Biochemist: What are we starting from?

Structural biologist: An antibody Fv against a plasmid stabilization system protein from Idiomarinaceae. Structures and effects alike are computed, with each effect drawn from comparing predicted interfaces rather than from measurement.

Biochemist: The target sequence is: MNTARTLVNYTHVSQVTLTILIRYMNQFIGEVEASAIARELVLATESKLANNPKQFPVCPELEMLGITDYRQVTYKKYKVLFRLDESKQEAHVMALMRQKQSAQQLLIDYVIKAPT

The starting heavy and light chains are: VH: QVQLVQSGAEVKKPGSSVKVSCKASGGTFSNYVISWVRQAPGQGLEWMGGIIPKDGTTNYAQKFQGRVTITADESTSTAYMELSSLRSEDTAVYYCARSLRPLLPDGMDVWGKGTTVTVSS VL: QSVLTQPPSVSAAPGQKVTISCSGSSSNSGLLAVSWYQQLPGTAPKLLIYDNNKRPSGIPDRFSGSKSGTSATLGITGLQTGDEADYYCGTEFFLPDRRLVFGGGTKLTVL

Folding the sequences together gives this model.
Amino acid sequence: MNTARTLVNYTHVSQVTLTILIRYMNQFIGEVEASAIARELVLATESKLANNPKQFPVCPELEMLGITDYRQVTYKKYKVLFRLDESKQEAHVMALMRQKQSAQQLLIDYVIKAPT
Amino acid sequence: QVQLVQSGAEVKKPGSSVKVSCKASGGTFSNYVISWVRQAPGQGLEWMGGIIPKDGTTNYAQKFQGRVTITADESTSTAYMELSSLRSEDTAVYYCARSLRPLLPDGMDVWGKGTTVTVSS
Amino acid sequence: QSVLTQPPSVSAAPGQKVTISCSGSSSNSGLLAVSWYQQLPGTAPKLLIYDNNKRPSGIPDRFSGSKSGTSATLGITGLQTGDEADYYCGTEFFLPDRRLVFGGGTKLTVL
Repeated sequence: MNTARTLVNYTHVSQVTLTILIRYMNQFIGEVEASAIARELVLATESKLANNPKQFPVCPELEMLGITDYRQVTYKKYKVLFRLDESKQEAHVMALMRQKQSAQQLLIDYVIKAPT
Repeated sequence: QVQLVQSGAEVKKPGSSVKVSCKASGGTFSNYVISWVRQAPGQGLEWMGGIIPKDGTTNYAQKFQGRVTITADESTSTAYMELSSLRSEDTAVYYCARSLRPLLPDGMDVWGKGTTVTVSS
Repeated sequence: QSVLTQPPSVSAAPGQKVTISCSGSSSNSGLLAVSWYQQLPGTAPKLLIYDNNKRPSGIPDRFSGSKSGTSATLGITGLQTGDEADYYCGTEFFLPDRRLVFGGGTKLTVL
């Protein structure tokens, strides 16, 4: 079925966080398996966001800080932060990380300080 | 229906450079990987590198590192590949191709028709 | 140096089945996700298989793909003379940088 109604974009920061995630996992399970998990995560993200990205909640950690424009989708041990541009029917993936990683700390390190 | 339209054939002297263009029409461009693949006469496919036009992220095959530059212009939906210090071994057909999915470079489902670059003295 | 090894040629008669293999060149060169491309003489490559075993729209089901460990296989059944072409496998790597590599190609002759 050709149902790509929401275009999924990946910001530069999201690509950096994906690379960091792969390198972290490579230390424990090797390059091939780490790469396979990374690919699986990207495919799941696109599938989940394509049709109804509004179903996914605002990131709870960030919501507690008053930051309400970052939504979260989870997949297995991972979570993905994204923003919606409803006027363009686009989802902008901002970061990919392990579920136990702090969204606040990652935003401070890579997203809030990212060039505009 | 996305189409990739490439610039025309080029004849170049050794030591010069060539810049081939690849214009996307009829579909999305900016968040997909646009790859450049070459094929010398009678030879196989050789991936040179790719770009995600939205933020300019590039990756190059080690063989071409330092000689190839891939760029993109979102406003015109056009990617470019420039190969410098040309040698006769660079005589080939140069293809651009777009990946099936955002971010991931494999599964190139849309191909340009190729640009023949001939390097001769 | 090629990371992916394919036989240089294969042949079979019309109506028969043929398989084309694609192998990683070392124990650490596992195949992550394999794509297969058909290149008819004088034309650009055409995607036949992606993600190991998925067909894009418009590709008939007589083309199939599979992967086991460091080896992948393209299967073509009901061979037609129009299937005579070069066939390439490709796969991506994420480290050290995201990149794609092709196998050396397999020439299919339909006799």

Numbering sequentially along each chain, how does the antibody sit?

Structural biologist: Heavy CDR-H3 lies against the target's Tyr10, Gln15, Val42 and Leu43, while light CDR-L3 covers its Ile22 and the helix around Ser35. Heavy Asp106, light Asp51 and light Glu92 form salt bridges with target Arg39.

Biochemist: What does heavy Leu103Tyr do?

Structural biologist: Predicted affinity decreases sharply. The leucine in CDR-H3 packs against target Tyr10, Gln15 and Val42, and with tyrosine no reliable pose emerges. The larger ring may not fit this arrangement of the loops.

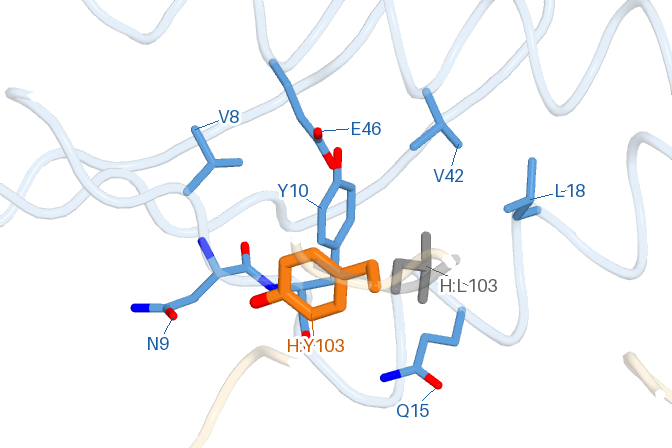
Heavy Leu103Tyr overlaid on the parent pose near target Tyr10, Gln15 and Val42, with the old side chain gray, the new one orange and target residues blue. In every panel, a dashed line is a polar contact in that particular model; the text goes by what most predictions agree on, which may be fewer bonds.

Biochemist: And heavy Asp55Ser and Pro102Arg with light Leu95Val?

Structural biologist: Predicted affinity is essentially unchanged. Arg102 replaces proline's packing on target Glu46 with a salt bridge and hydrogen-bonds to the Val8 backbone. However, Ser55 in CDR-H2 loses a bond to the target's His12 backbone, and Val95 no longer reaches its Ile22 or Asn26. Gains and losses may cancel, so the parent sequence stays.

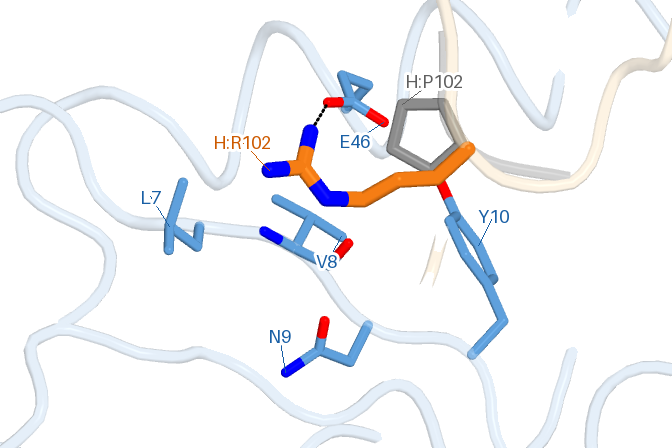
Heavy Pro102Arg beside target Leu7, Val8, Tyr10 and Glu46.

Biochemist: What about light Ala33Glu, in CDR-L1?

Structural biologist: Predicted affinity decreases. Like alanine, the glutamate rests against target Arg39, but it forms no salt bridge. That arginine already has three acidic partners, so another probably adds repulsion and the cost of shedding water.

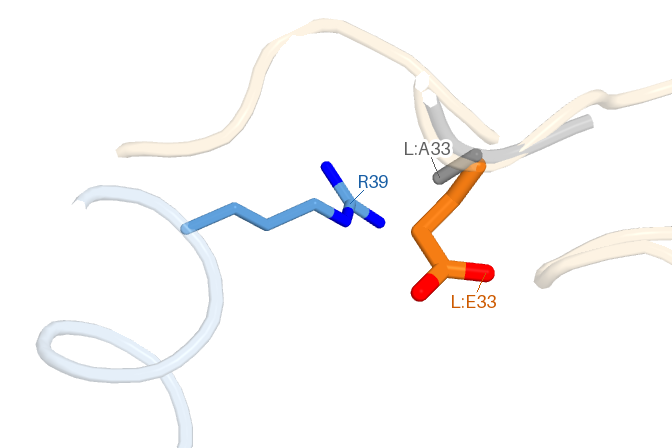
Light Ala33Glu next to target Arg39.

Biochemist: How does light Phe94Glu fare?

Structural biologist: There is a large decrease in predicted affinity. The CDR-L3 phenylalanine covers target Ile22, Ser35, Ala38 and Arg39, whereas the variant has no dependable placement. Glutamate gives up the ring and may be repelled by target Glu31.

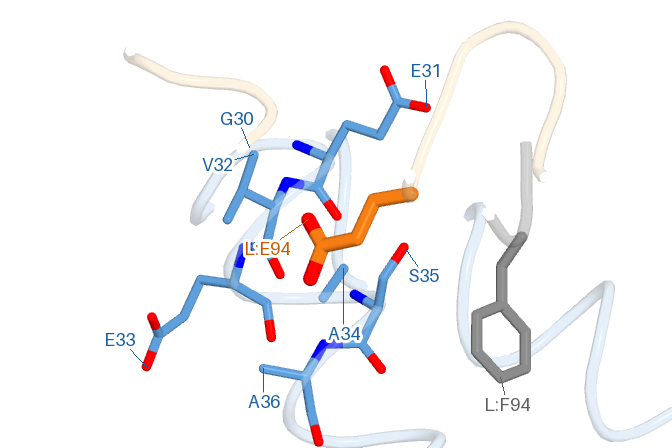
Light Phe94Glu overlaid on the parent pose near target Glu31 and Ser35.

Biochemist: And heavy Leu103Asn?

Structural biologist: Predicted affinity decreases steeply, and the pose becomes uncertain. Asparagine is close to leucine in size but polar, so it likely suits the surface of target Tyr10 and Val42 poorly.

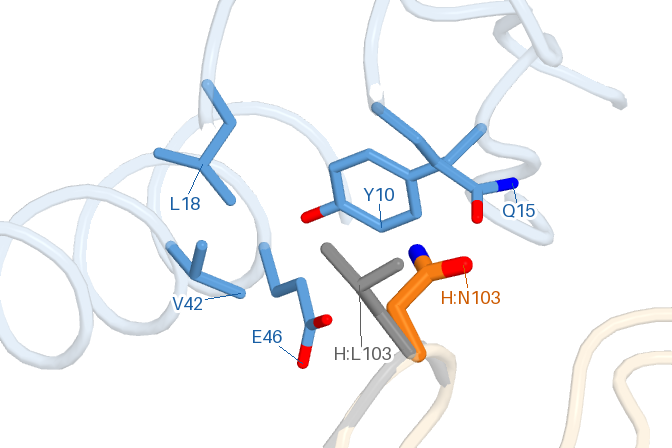
Heavy Leu103Asn overlaid on the parent pose near target Tyr10, Gln15 and Val42.

Biochemist: What happens with heavy Arg101Tyr?

Structural biologist: Predicted affinity holds about level. Tyrosine keeps this CDR-H3 position's contact with target Leu43 and removes a positive charge near Arg39. That relief apparently counts for little here, and the starting design remains the parent sequence.

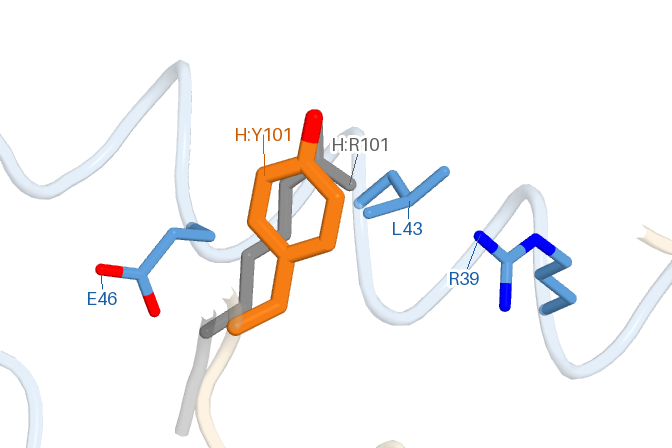
Heavy Arg101Tyr among target Arg39, Leu43 and Glu46.

Biochemist: And light Leu95Asp?

Structural biologist: This variant brings a large decrease in predicted affinity. Leucine touches target Ile22, Asn26 and Glu31, while aspartate leaves no trustworthy pose. Since the shorter valine is tolerated alongside other mutations, negative charge beside Glu31 is the likelier problem.

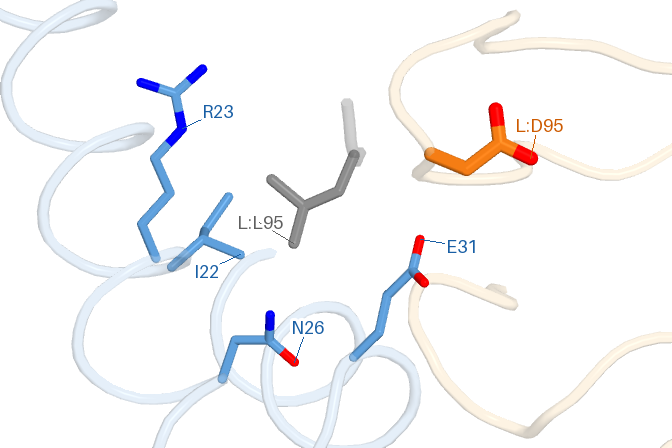
Light Leu95Asp overlaid on the parent pose near target Ile22, Asn26 and Glu31.

Biochemist: What about heavy Pro102Ser with light Leu32His and Phe94Arg?

Structural biologist: Predicted affinity increases, and this becomes the parent sequence. Ser102 trades proline's packing for hydrogen bonds to target Glu46 and the Val8 backbone. Arg94 gives up the ring's contacts with Ile22, Ala38 and Arg39 but forms a salt bridge with Glu31. His32 leaves Ser35 and Ala36 and only grazes Arg39, while light Leu95 shifts to bond with target Ser35 through its backbone. The new polar pairings plausibly help, but no single mutation can be credited.

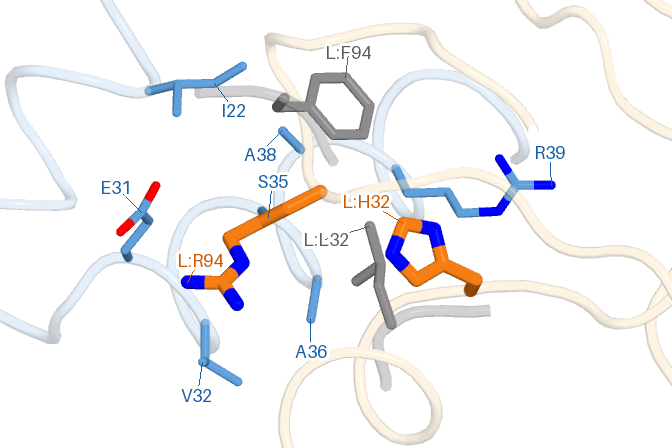
Light Phe94Arg and Leu32His near target Glu31, Ser35, Ala36 and Arg39.

Biochemist: How about heavy Asn31Leu, in CDR-H1?

Structural biologist: Predicted affinity decreases greatly. Asparagine touches target Leu7 and hydrogen-bonds to Asn9, and with leucine the antibody has no convincing pose. Leucine cannot make that bond, which may anchor this edge of the interface.

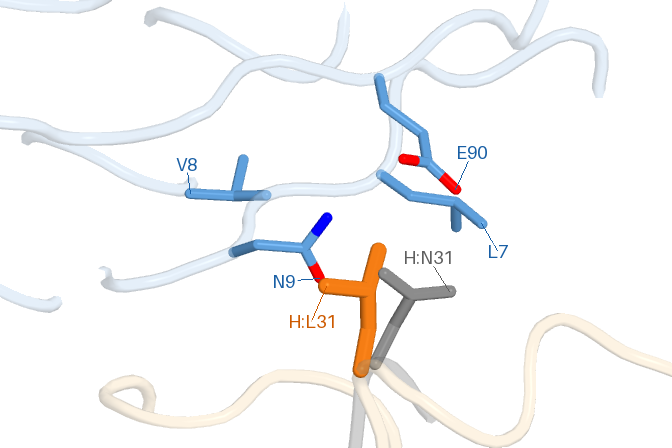
Heavy Asn31Leu overlaid on the parent pose near target Leu7, Asn9 and Glu90.

Biochemist: And heavy Leu103Tyr on the current parent sequence?

Structural biologist: Here predicted affinity increases, so the mutation is kept. Tyrosine retains leucine's contacts with target Tyr10, Gln15 and Val42 and extends to Leu18. Heavy Asn31 also gains a bond to target Glu90. Replacing the neighboring proline may have let the loop accommodate the ring, though the light mutations could matter too.

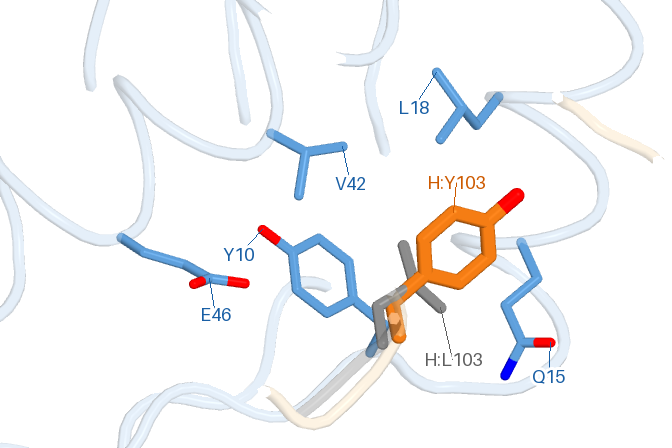
Heavy Leu103Tyr among target Tyr10, Gln15, Leu18 and Val42.

Biochemist: What does heavy Ser102Arg do?

Structural biologist: It causes a steep decrease in predicted affinity. Serine's bond to the target's Val8 backbone gives way to mere contact with Leu7, and heavy Asn31 and Lys54 both lose target Glu90. Arginine does reach that backbone in the earlier variant containing Leu103, so its bulk may be troublesome only in these surroundings.

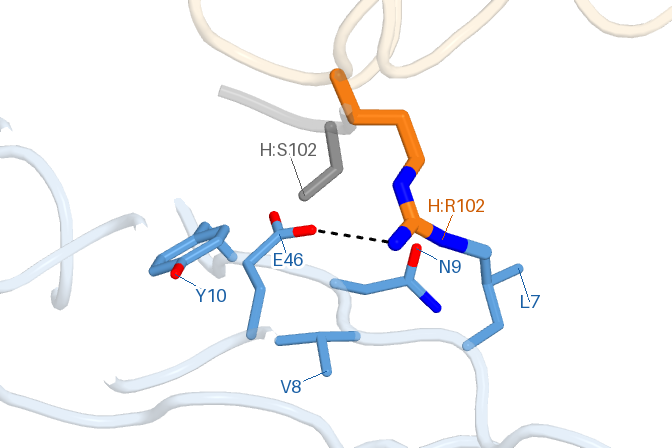
Heavy Ser102Arg near target Leu7, Val8 and Glu46.

Biochemist: And heavy Arg101His?

Structural biologist: Predicted affinity increases, making this the parent sequence. Arginine now contacts target Leu43 and forms a salt bridge with Glu46, but still lies near Arg39. Histidine simply hydrogen-bonds to Glu46. Keeping that partner while avoiding repulsion may be the benefit, since tyrosine removes the charge in the starting design without such a bond or a gain.

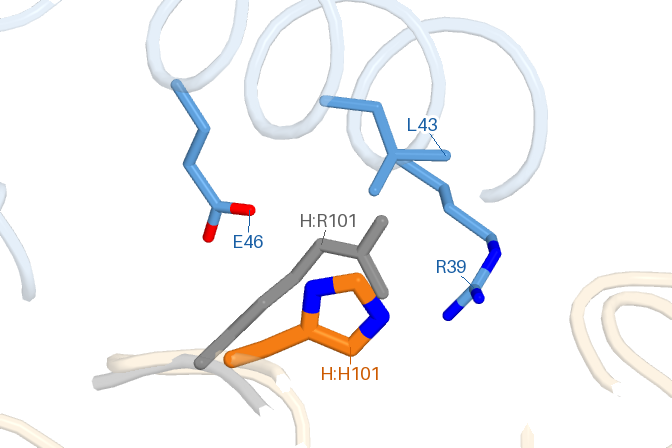
Heavy Arg101His near target Arg39, Leu43 and Glu46.

Biochemist: What about heavy Thr57Ser, in CDR-H2?

Structural biologist: Predicted affinity barely moves, and threonine stays. Serine preserves the hydrogen bond to target Gln15 but loses the packing against it, suggesting that the methyl group contributes little.

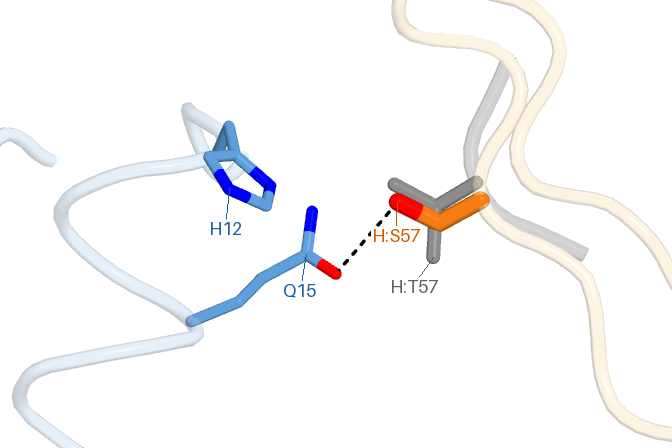
Heavy Thr57Ser beside target His12 and Gln15.

Biochemist: And heavy Ser30Ala with light His32Tyr and Pro96Tyr?

Structural biologist: Predicted affinity decreases sharply. Ala30 loses serine's faint contact with target Asn9. Tyr32 meets Arg39 instead of Val32, Ser35 and Ala36, where histidine has settled, and Tyr96 exchanges Thr19 for Leu18 while keeping Ile22. The bonds from heavy His101 to target Glu46 and light Leu95 to target Ser35 disappear. The larger rings may displace the loops, but the individual effects cannot be separated.

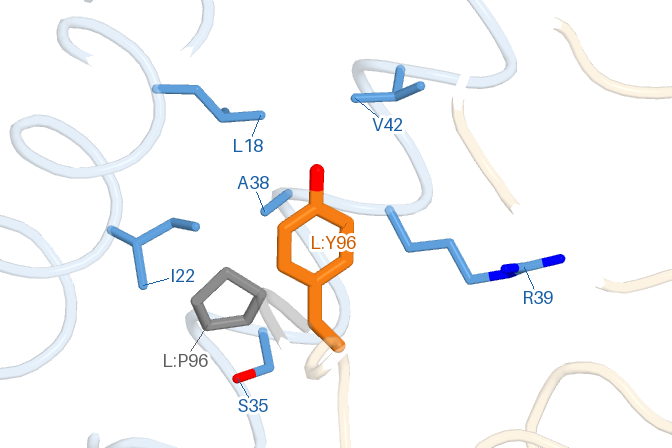
Light Pro96Tyr near target Leu18 and Ile22, with the parent overlaid on the variant's pose.

Biochemist: Which design comes out best overall?

Structural biologist: The one carrying heavy Arg101His, Pro102Ser and Leu103Tyr with light Leu32His and Phe94Arg. Its predicted affinity is far above that of the start, and its interface is modelled with confidence.

Its sequences are: VH: QVQLVQSGAEVKKPGSSVKVSCKASGGTFSNYVISWVRQAPGQGLEWMGGIIPKDGTTNYAQKFQGRVTITADESTSTAYMELSSLRSEDTAVYYCARSLHSYLPDGMDVWGKGTTVTVSS VL: QSVLTQPPSVSAAPGQKVTISCSGSSSNSGLHAVSWYQQLPGTAPKLLIYDNNKRPSGIPDRFSGSKSGTSATLGITGLQTGDEADYYCGTEFRLPDRRLVFGGGTKLTVL

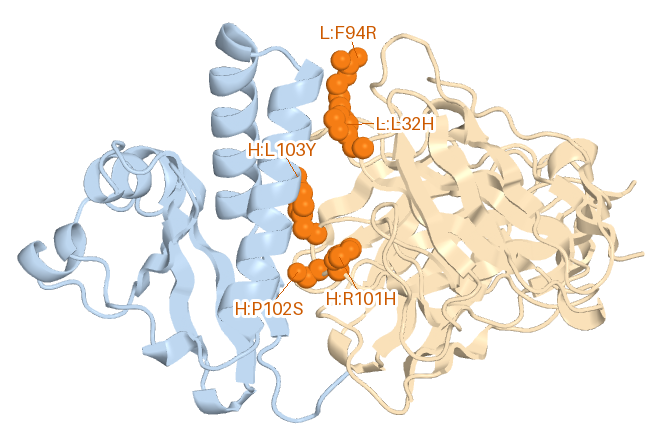
The final complex, with the target pale blue, the antibody pale orange and side chains that differ from the start shown as orange spheres.

Biochemist: So what does this target want from a binder?

Structural biologist: The predictions favor a hydrophobic center, with heavy 103 on target Tyr10, Leu18 and Val42, and heavy Leu104 on Val42 and Leu43. Tyrosine suits 103 only in the right surroundings. Around that center they favor compact hydrogen-bonding residues: heavy Asn31 for target Asn9 and Glu90, Ser102 for the Val8 backbone, His101 for Glu46, and a hydroxyl at 57 for Gln15. Target Arg39 keeps its three acidic partners throughout the best designs, and light Arg94 complements Glu31.

They disfavor extra acids at light 33, 94 and 95, leucine at heavy 31, asparagine at heavy 103, and arginine at heavy 102 once Tyr103 is in place.